How does a small helical protein grip a surface made largely of β-strands? That is the problem posed by this DUF3494 domain-containing protein, where greasy side chains lie among polar and charged ones. A binder has to cover the former without stranding the latter away from water. All the structures and binding changes here are computed, and none is measured.

Target: MAGNLGGLTLAPGLYKSTSGLEISSGDLTLDAQGNASAVFIFQMASTLNVAAGLHVILAGGAKASNVFWQVGTSATLDTNSTFIGTIMADQAVSLNTGATLDGRALARIAAVTLDASTVTRPTP

Starting 65-residue binder: REWNEFIDAVERYADSIPPSPRSSEVRALLRELRREGSSDPPVNSEEGRRLFDEMWEALEKLPER

Structure prediction before any mutation:
């Protein structure tokens, strides 16, 4: 799929990028379409970047505990962004000032770094 | 039981796609993950890192729709 998810509304499923994914230019909405058990899986070969002040939004009954991001290198949630789901990064996960994550950040090789940011357990 | 919630979600996706040798491999990995993750080890532990690697492999084997 294309590298920028900003401004999109996505149905449940698995989405794979051979490069990176980013959220810029607009918010990303994940629409479970009334199915509270719906799963969103995003796979990418390189980076995940969420631009400052942008949001992942849950709709249609989507739950943070059912959203997953497999990041081939590193993930960055920029200043005051809001993100949802479990991030599994091969290298690092960085949350910049004021960024929030409703979910978990897991880094295989490098660190999870938080700069005045908040990570809460995924909402069931 | 966070590993179990993760495992359950991936299993639901695998159940939603047509059966295949790849989906069978994923299910086998998830069964092993469930056994190994029953103690819910911390991610920064050696056991937690092994579970991370196994989940990573399972995700890589998921067939696209």

The binder meets the target mainly through helices 1 and 3. Each mutant is made from, and compared with, the best design so far, called the incumbent.

## F52Y in helix 3

How would F52Y change the interaction with the target? It is predicted to strengthen it, and the mutant becomes the incumbent.

The phenylalanine rests against the target's M88, L106, A107 and R108. In a shifted pose, tyrosine keeps M88 and R108, adds Q70 and D90, and hydrogen-bonds to the V71 backbone. Its hydroxyl plausibly suits this partly polar patch, though contacts also change in helix 1.

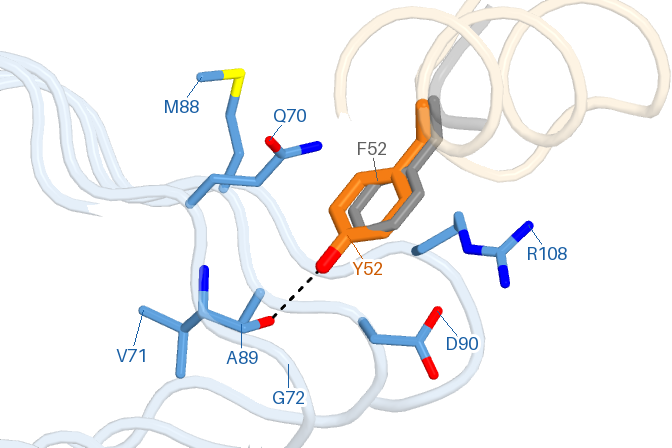
F52Y near target Q70, V71, M88 and R108, with the old binder overlaid on the new pose (old side chain gray, new orange, target blue). Throughout, dashed lines are the polar contacts of just the one model drawn; a bond that most other predictions lack is treated as absent in the text.

## E2I in helix 1

Does E2I favour binding or disfavour it? The prediction favours it, so I2 joins Y52 in the incumbent.

Both side chains touch the target's R104 and L106, but isoleucine gives up glutamate's salt bridge to R104. Nonpolar contact with leucine and the arginine's carbon chain may be worth more here than that charge pair.

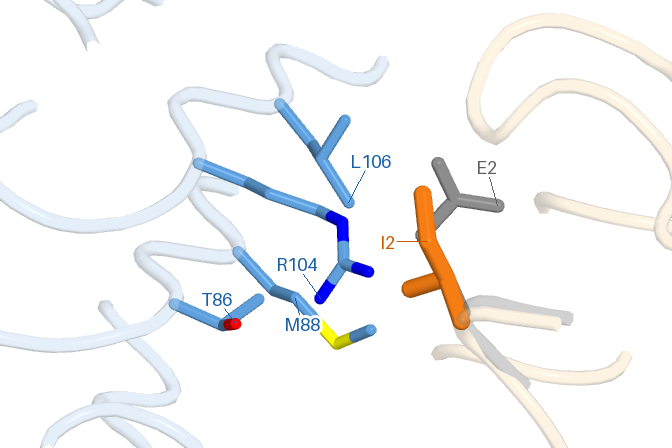
E2I beside target R104 and L106.

## E64Y in the tail

Is E64Y a stronger binder, a weaker binder, or unchanged? A weaker binder, as modelled, and it is set aside.

Glutamate lies against the target's K16, while tyrosine touches both K16 and L14. The added contact does not explain the decline, although the ring may be awkwardly bulky here.

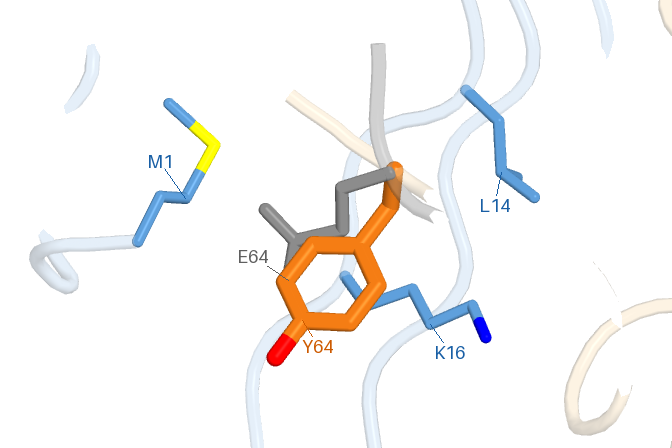
E64Y with target M1, L14 and K16.

## L62E in the tail

Is L62E likely to gain or lose affinity? It is expected to lose a great deal, and the incumbent stands.

The binder's L62 hydrogen-bonds through its backbone to the target's K16. The mutant yields no reliable bound arrangement, so its contacts cannot be read. Perhaps leucine helps position the tail in a way a charged side chain cannot.

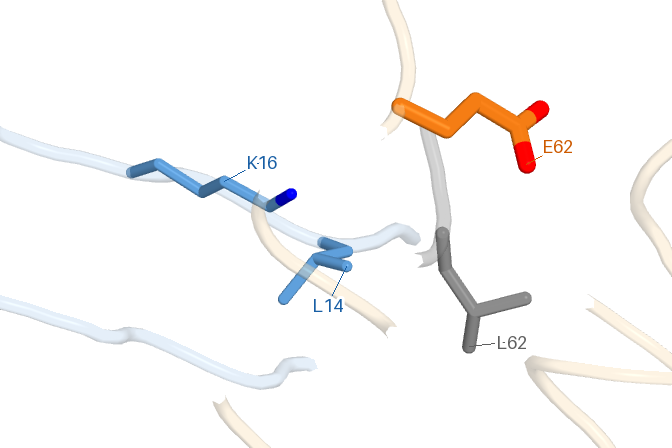
L62E overlaid on the earlier design's pose, near target L14 and K16.

## R49E in helix 3

Does R49E help, hurt or leave binding alone? It is predicted to be about neutral, so R49 stays.

Arginine leans on the target's R108 and hydrogen-bonds to it through the binder's backbone. Glutamate keeps the contact but loses that bond, while the binder's N44 gains a backbone bond to R108. Reversing the charge creates no salt bridge, which suggests charge matters little here.

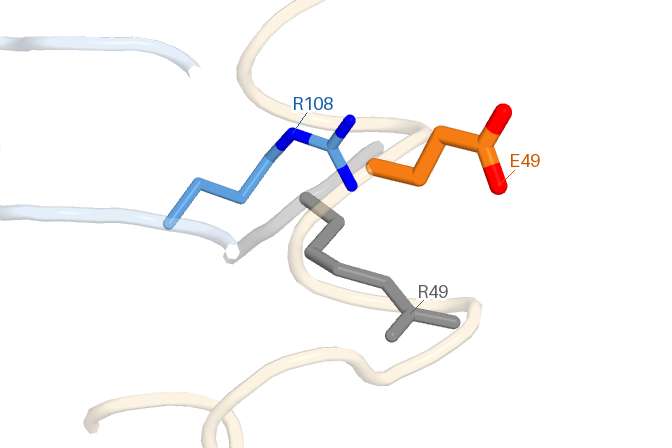
R49E next to target R108.

## W3M in helix 1

What would W3M do to the interaction? It would weaken it, by the calculation, so W3 remains.

Tryptophan covers the target's M88, whereas methionine finds no lasting partner. The broad ring probably provides coverage that a thin, flexible chain cannot. The binder's D53 also ends up near the target's like-charged D90.

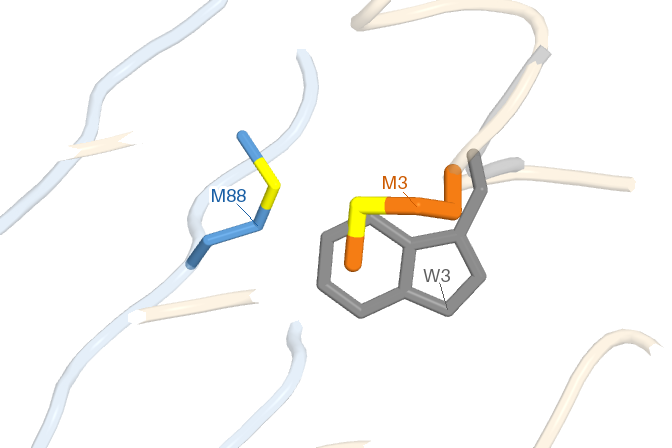
W3M with target M88.

## L59F in helix 3

Is binding favoured or disfavoured by L59F? Strongly disfavoured in the prediction, and the incumbent keeps leucine.

Leucine nestles among the target's L14, I41 and Q43, with its backbone bonded to K16. Phenylalanine retains I41 but turns to F68, Q70 and M88, and the backbone bond moves to Q43. Both residues are hydrophobic, so shape is the likely problem.

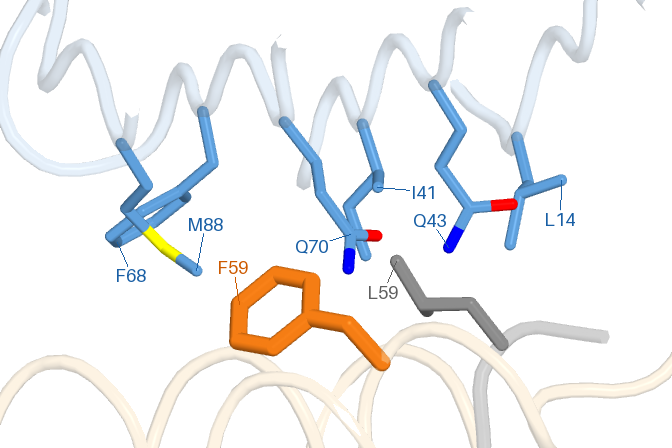
L59F among target L14, I41, Q43, F68, Q70 and M88.

## M55K in helix 3

Where does M55K belong: stronger, weaker or unchanged? It is computed to bind far more weakly and is dropped.

Methionine only grazes the target's Q70, and lysine only grazes M88, so direct contacts explain little. A charge here may disturb the packing between helices. Consistent with that, the binder's I2 loses target L106, and its E5 loses target F68 and R104.

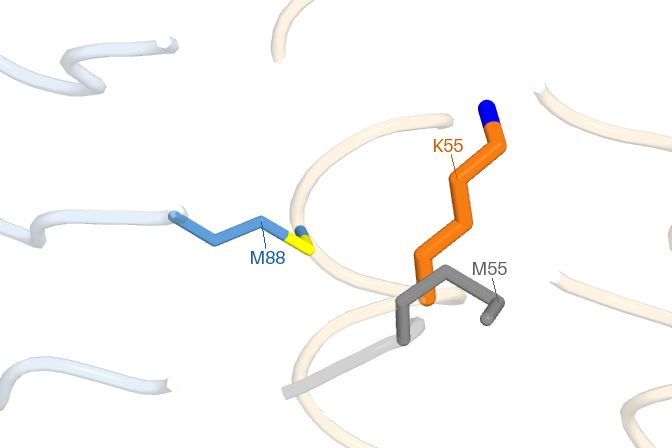
M55K near target M88, with the old binder overlaid on the new pose.

## Y52K in helix 3

Should Y52K gain affinity or lose it? A loss is predicted, so tyrosine stays.

The tyrosine touches the target's Q70, M88, D90 and R108 and bonds to the V71 backbone. Lysine keeps only D90, and the binder's D53 loses its salt bridge to target R108. Taken with the phenylalanine result, this suggests the site wants both a ring and a polar tip.

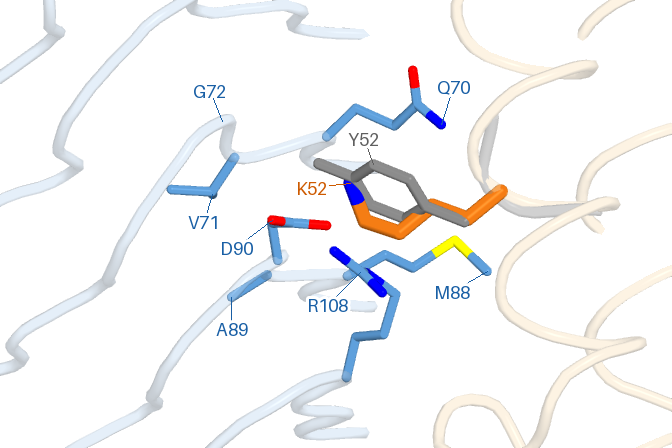
Y52K among target Q70, V71, M88, D90 and R108.

## V26A in helix 2

Is V26A helpful, harmful or neutral? Helpful, according to the prediction, and A26 enters the incumbent.

Neither side chain makes sustained contact with the target. Elsewhere, the binder's V43, Y52 and L59 pick up target M88, A89 and Q70 respectively, while helix 1 loses some contact. A smaller residue may let the helices settle differently, but that is an inference.

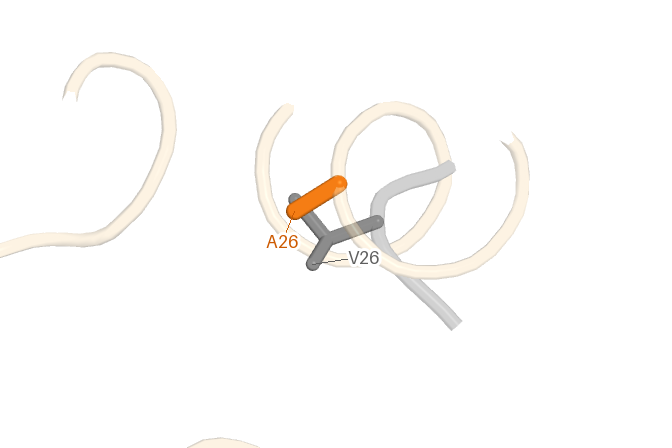
V26A, with no target residue close enough to be drawn.

## W56S in helix 3

How would the interaction respond to W56S? It is modelled as weaker, and W56 is retained.

Tryptophan spreads across the target's Q43, M44, A45, Q70 and G72. Serine preserves the backbone bond to Q43 and adds a hydrogen bond to Q70, but loses the packing. One small polar contact apparently cannot replace so broad a surface.

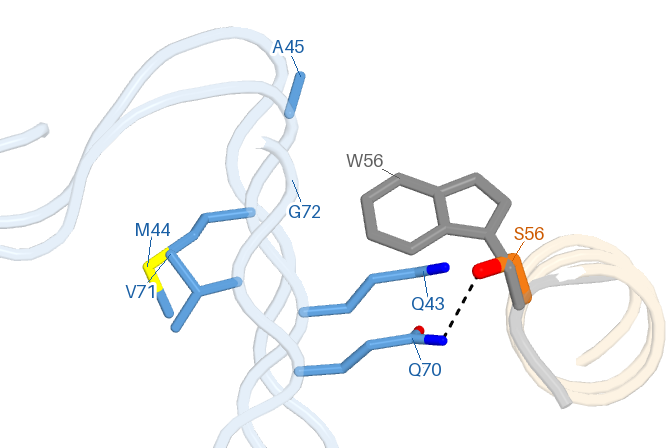
W56S against target Q43, M44, A45, Q70 and G72.

## E60P in helix 3

Does E60P work for binding or against it? Heavily against it, as computed, so the incumbent is unchanged.

Both residues bond through their backbone to the target's K16, but the neighbouring binder residue L59 loses its own bond to K16 and its contact with Q70. Proline lacks an amide hydrogen and restricts the backbone, so it may distort this end of the helix.

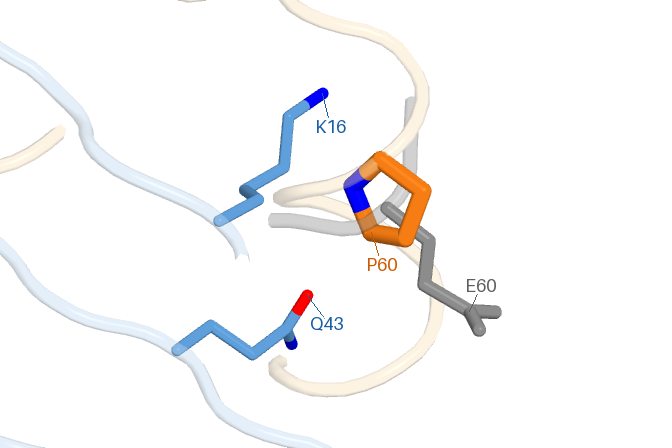
E60P near target K16 and Q43.

## W56E in helix 3

Does W56E make a stronger binder, a weaker one, or no difference? A weaker one is predicted, and tryptophan again stays.

Glutamate keeps the backbone bond to the target's Q43 but none of the ring's packing. Since serine fares similarly, the missing aromatic surface is a likelier cause than the added charge.

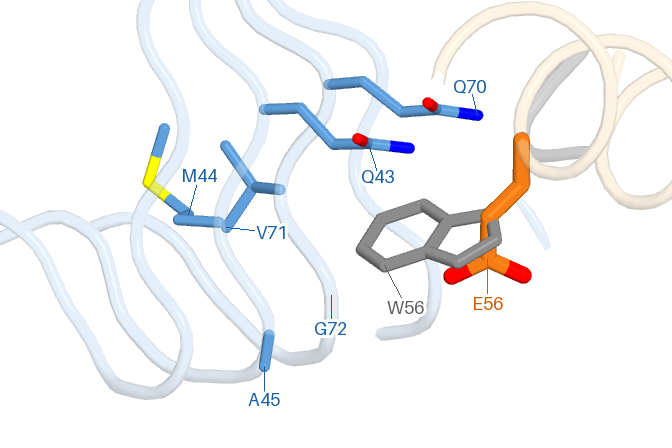
W56E against target Q43, M44, A45, Q70 and G72.

## E5D in helix 1

Is affinity likely to rise or fall with E5D? Probably neither, as predicted affinity holds, and E5 is kept.

Both acids form a salt bridge with the target's R104, and aspartate also touches F68. The charge pair seems to tolerate a chain one carbon shorter.

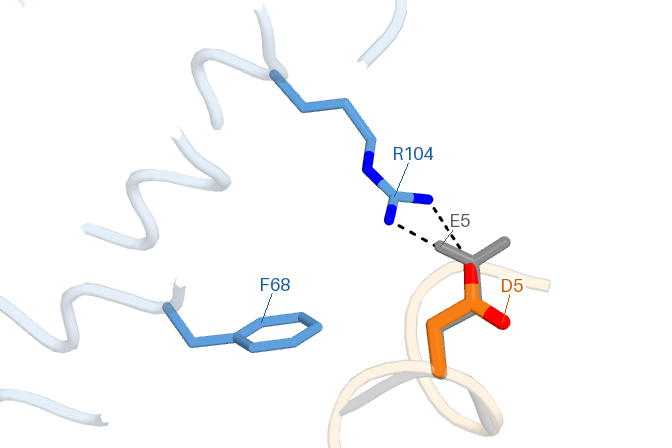
E5D with target F68 and R104.

## A9Q in helix 1

Would A9Q help, hurt or be neutral? It is expected to hurt, so alanine remains.

Alanine's methyl group sits against the target's V39 and F68. Glutamine keeps V39 but leaves F68, reaching to N66 and hydrogen-bonding to the S65 backbone. A close nonpolar fit seems to count for more than the new bond.

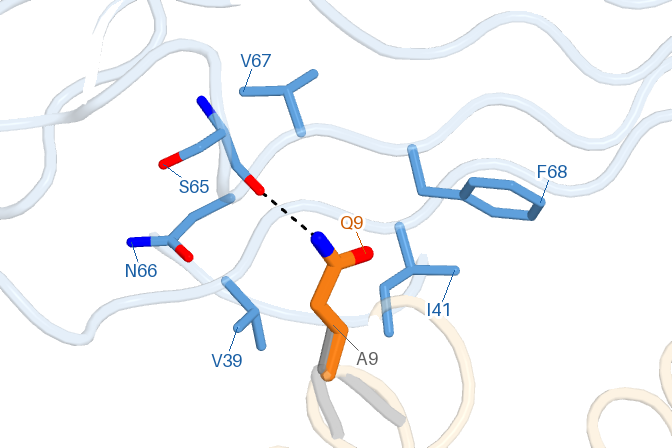
A9Q among target V39, S65, N66 and F68.

## E64V in the tail

How would E64V alter the interaction? The prediction shows little change, and the incumbent stands.

Valine touches the target's K16 as glutamate does, although the binder's R65 loses a backbone bond to target L14. The negative charge appears dispensable, which makes bulk the more plausible explanation for the tyrosine result.

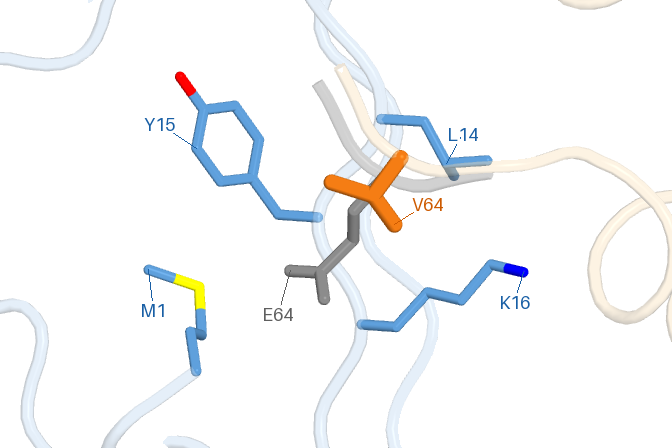
E64V with target L14, Y15 and K16.

## What this target wants

The best design carries F52Y, E2I and V26A. It has a confidently modelled interface and is predicted to bind far better than the starting design.

Final binder: RIWNEFIDAVERYADSIPPSPRSSEARALLRELRREGSSDPPVNSEEGRRLYDEMWEALEKLPER

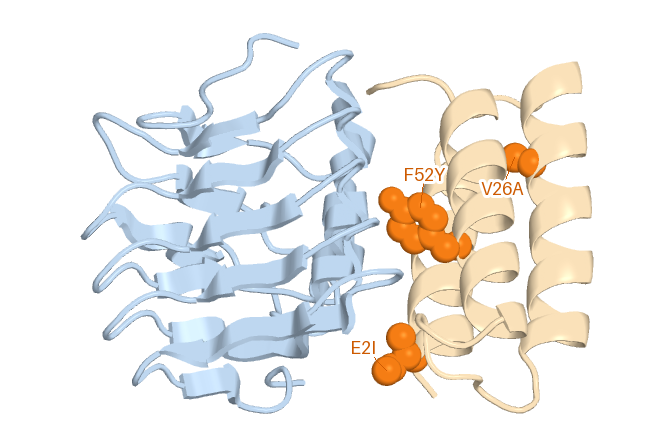
The final complex, with the target pale blue, the binder pale orange and the side chains that differ from the start as orange spheres.

The predictions favour broad aromatic side chains at three binder positions: W3 over target M88, Y52 across M88 and D90 with a bond to the V71 backbone, and W56 over Q43 to A45, Q70 and G72. They favour well-fitted aliphatic residues around these: I2 against target R104 and L106, a small A9 against V39 and F68, and L59 against L14 and I41. Away from the interface, alanine is preferred to valine at binder position 26.

The binder's E5 and D53 pair with target R104 and R108, and its backbone around positions 59 to 62 bonds to target K16. Binder positions 5, 49 and 64 tolerate aspartate, glutamate and valine respectively.

The predictions most strongly disfavour lysine at binder position 55, phenylalanine at 59, proline at 60 and glutamate at 62. They also argue against removing the rings at 3, 52 and 56, or putting glutamine at 9 or tyrosine at 64.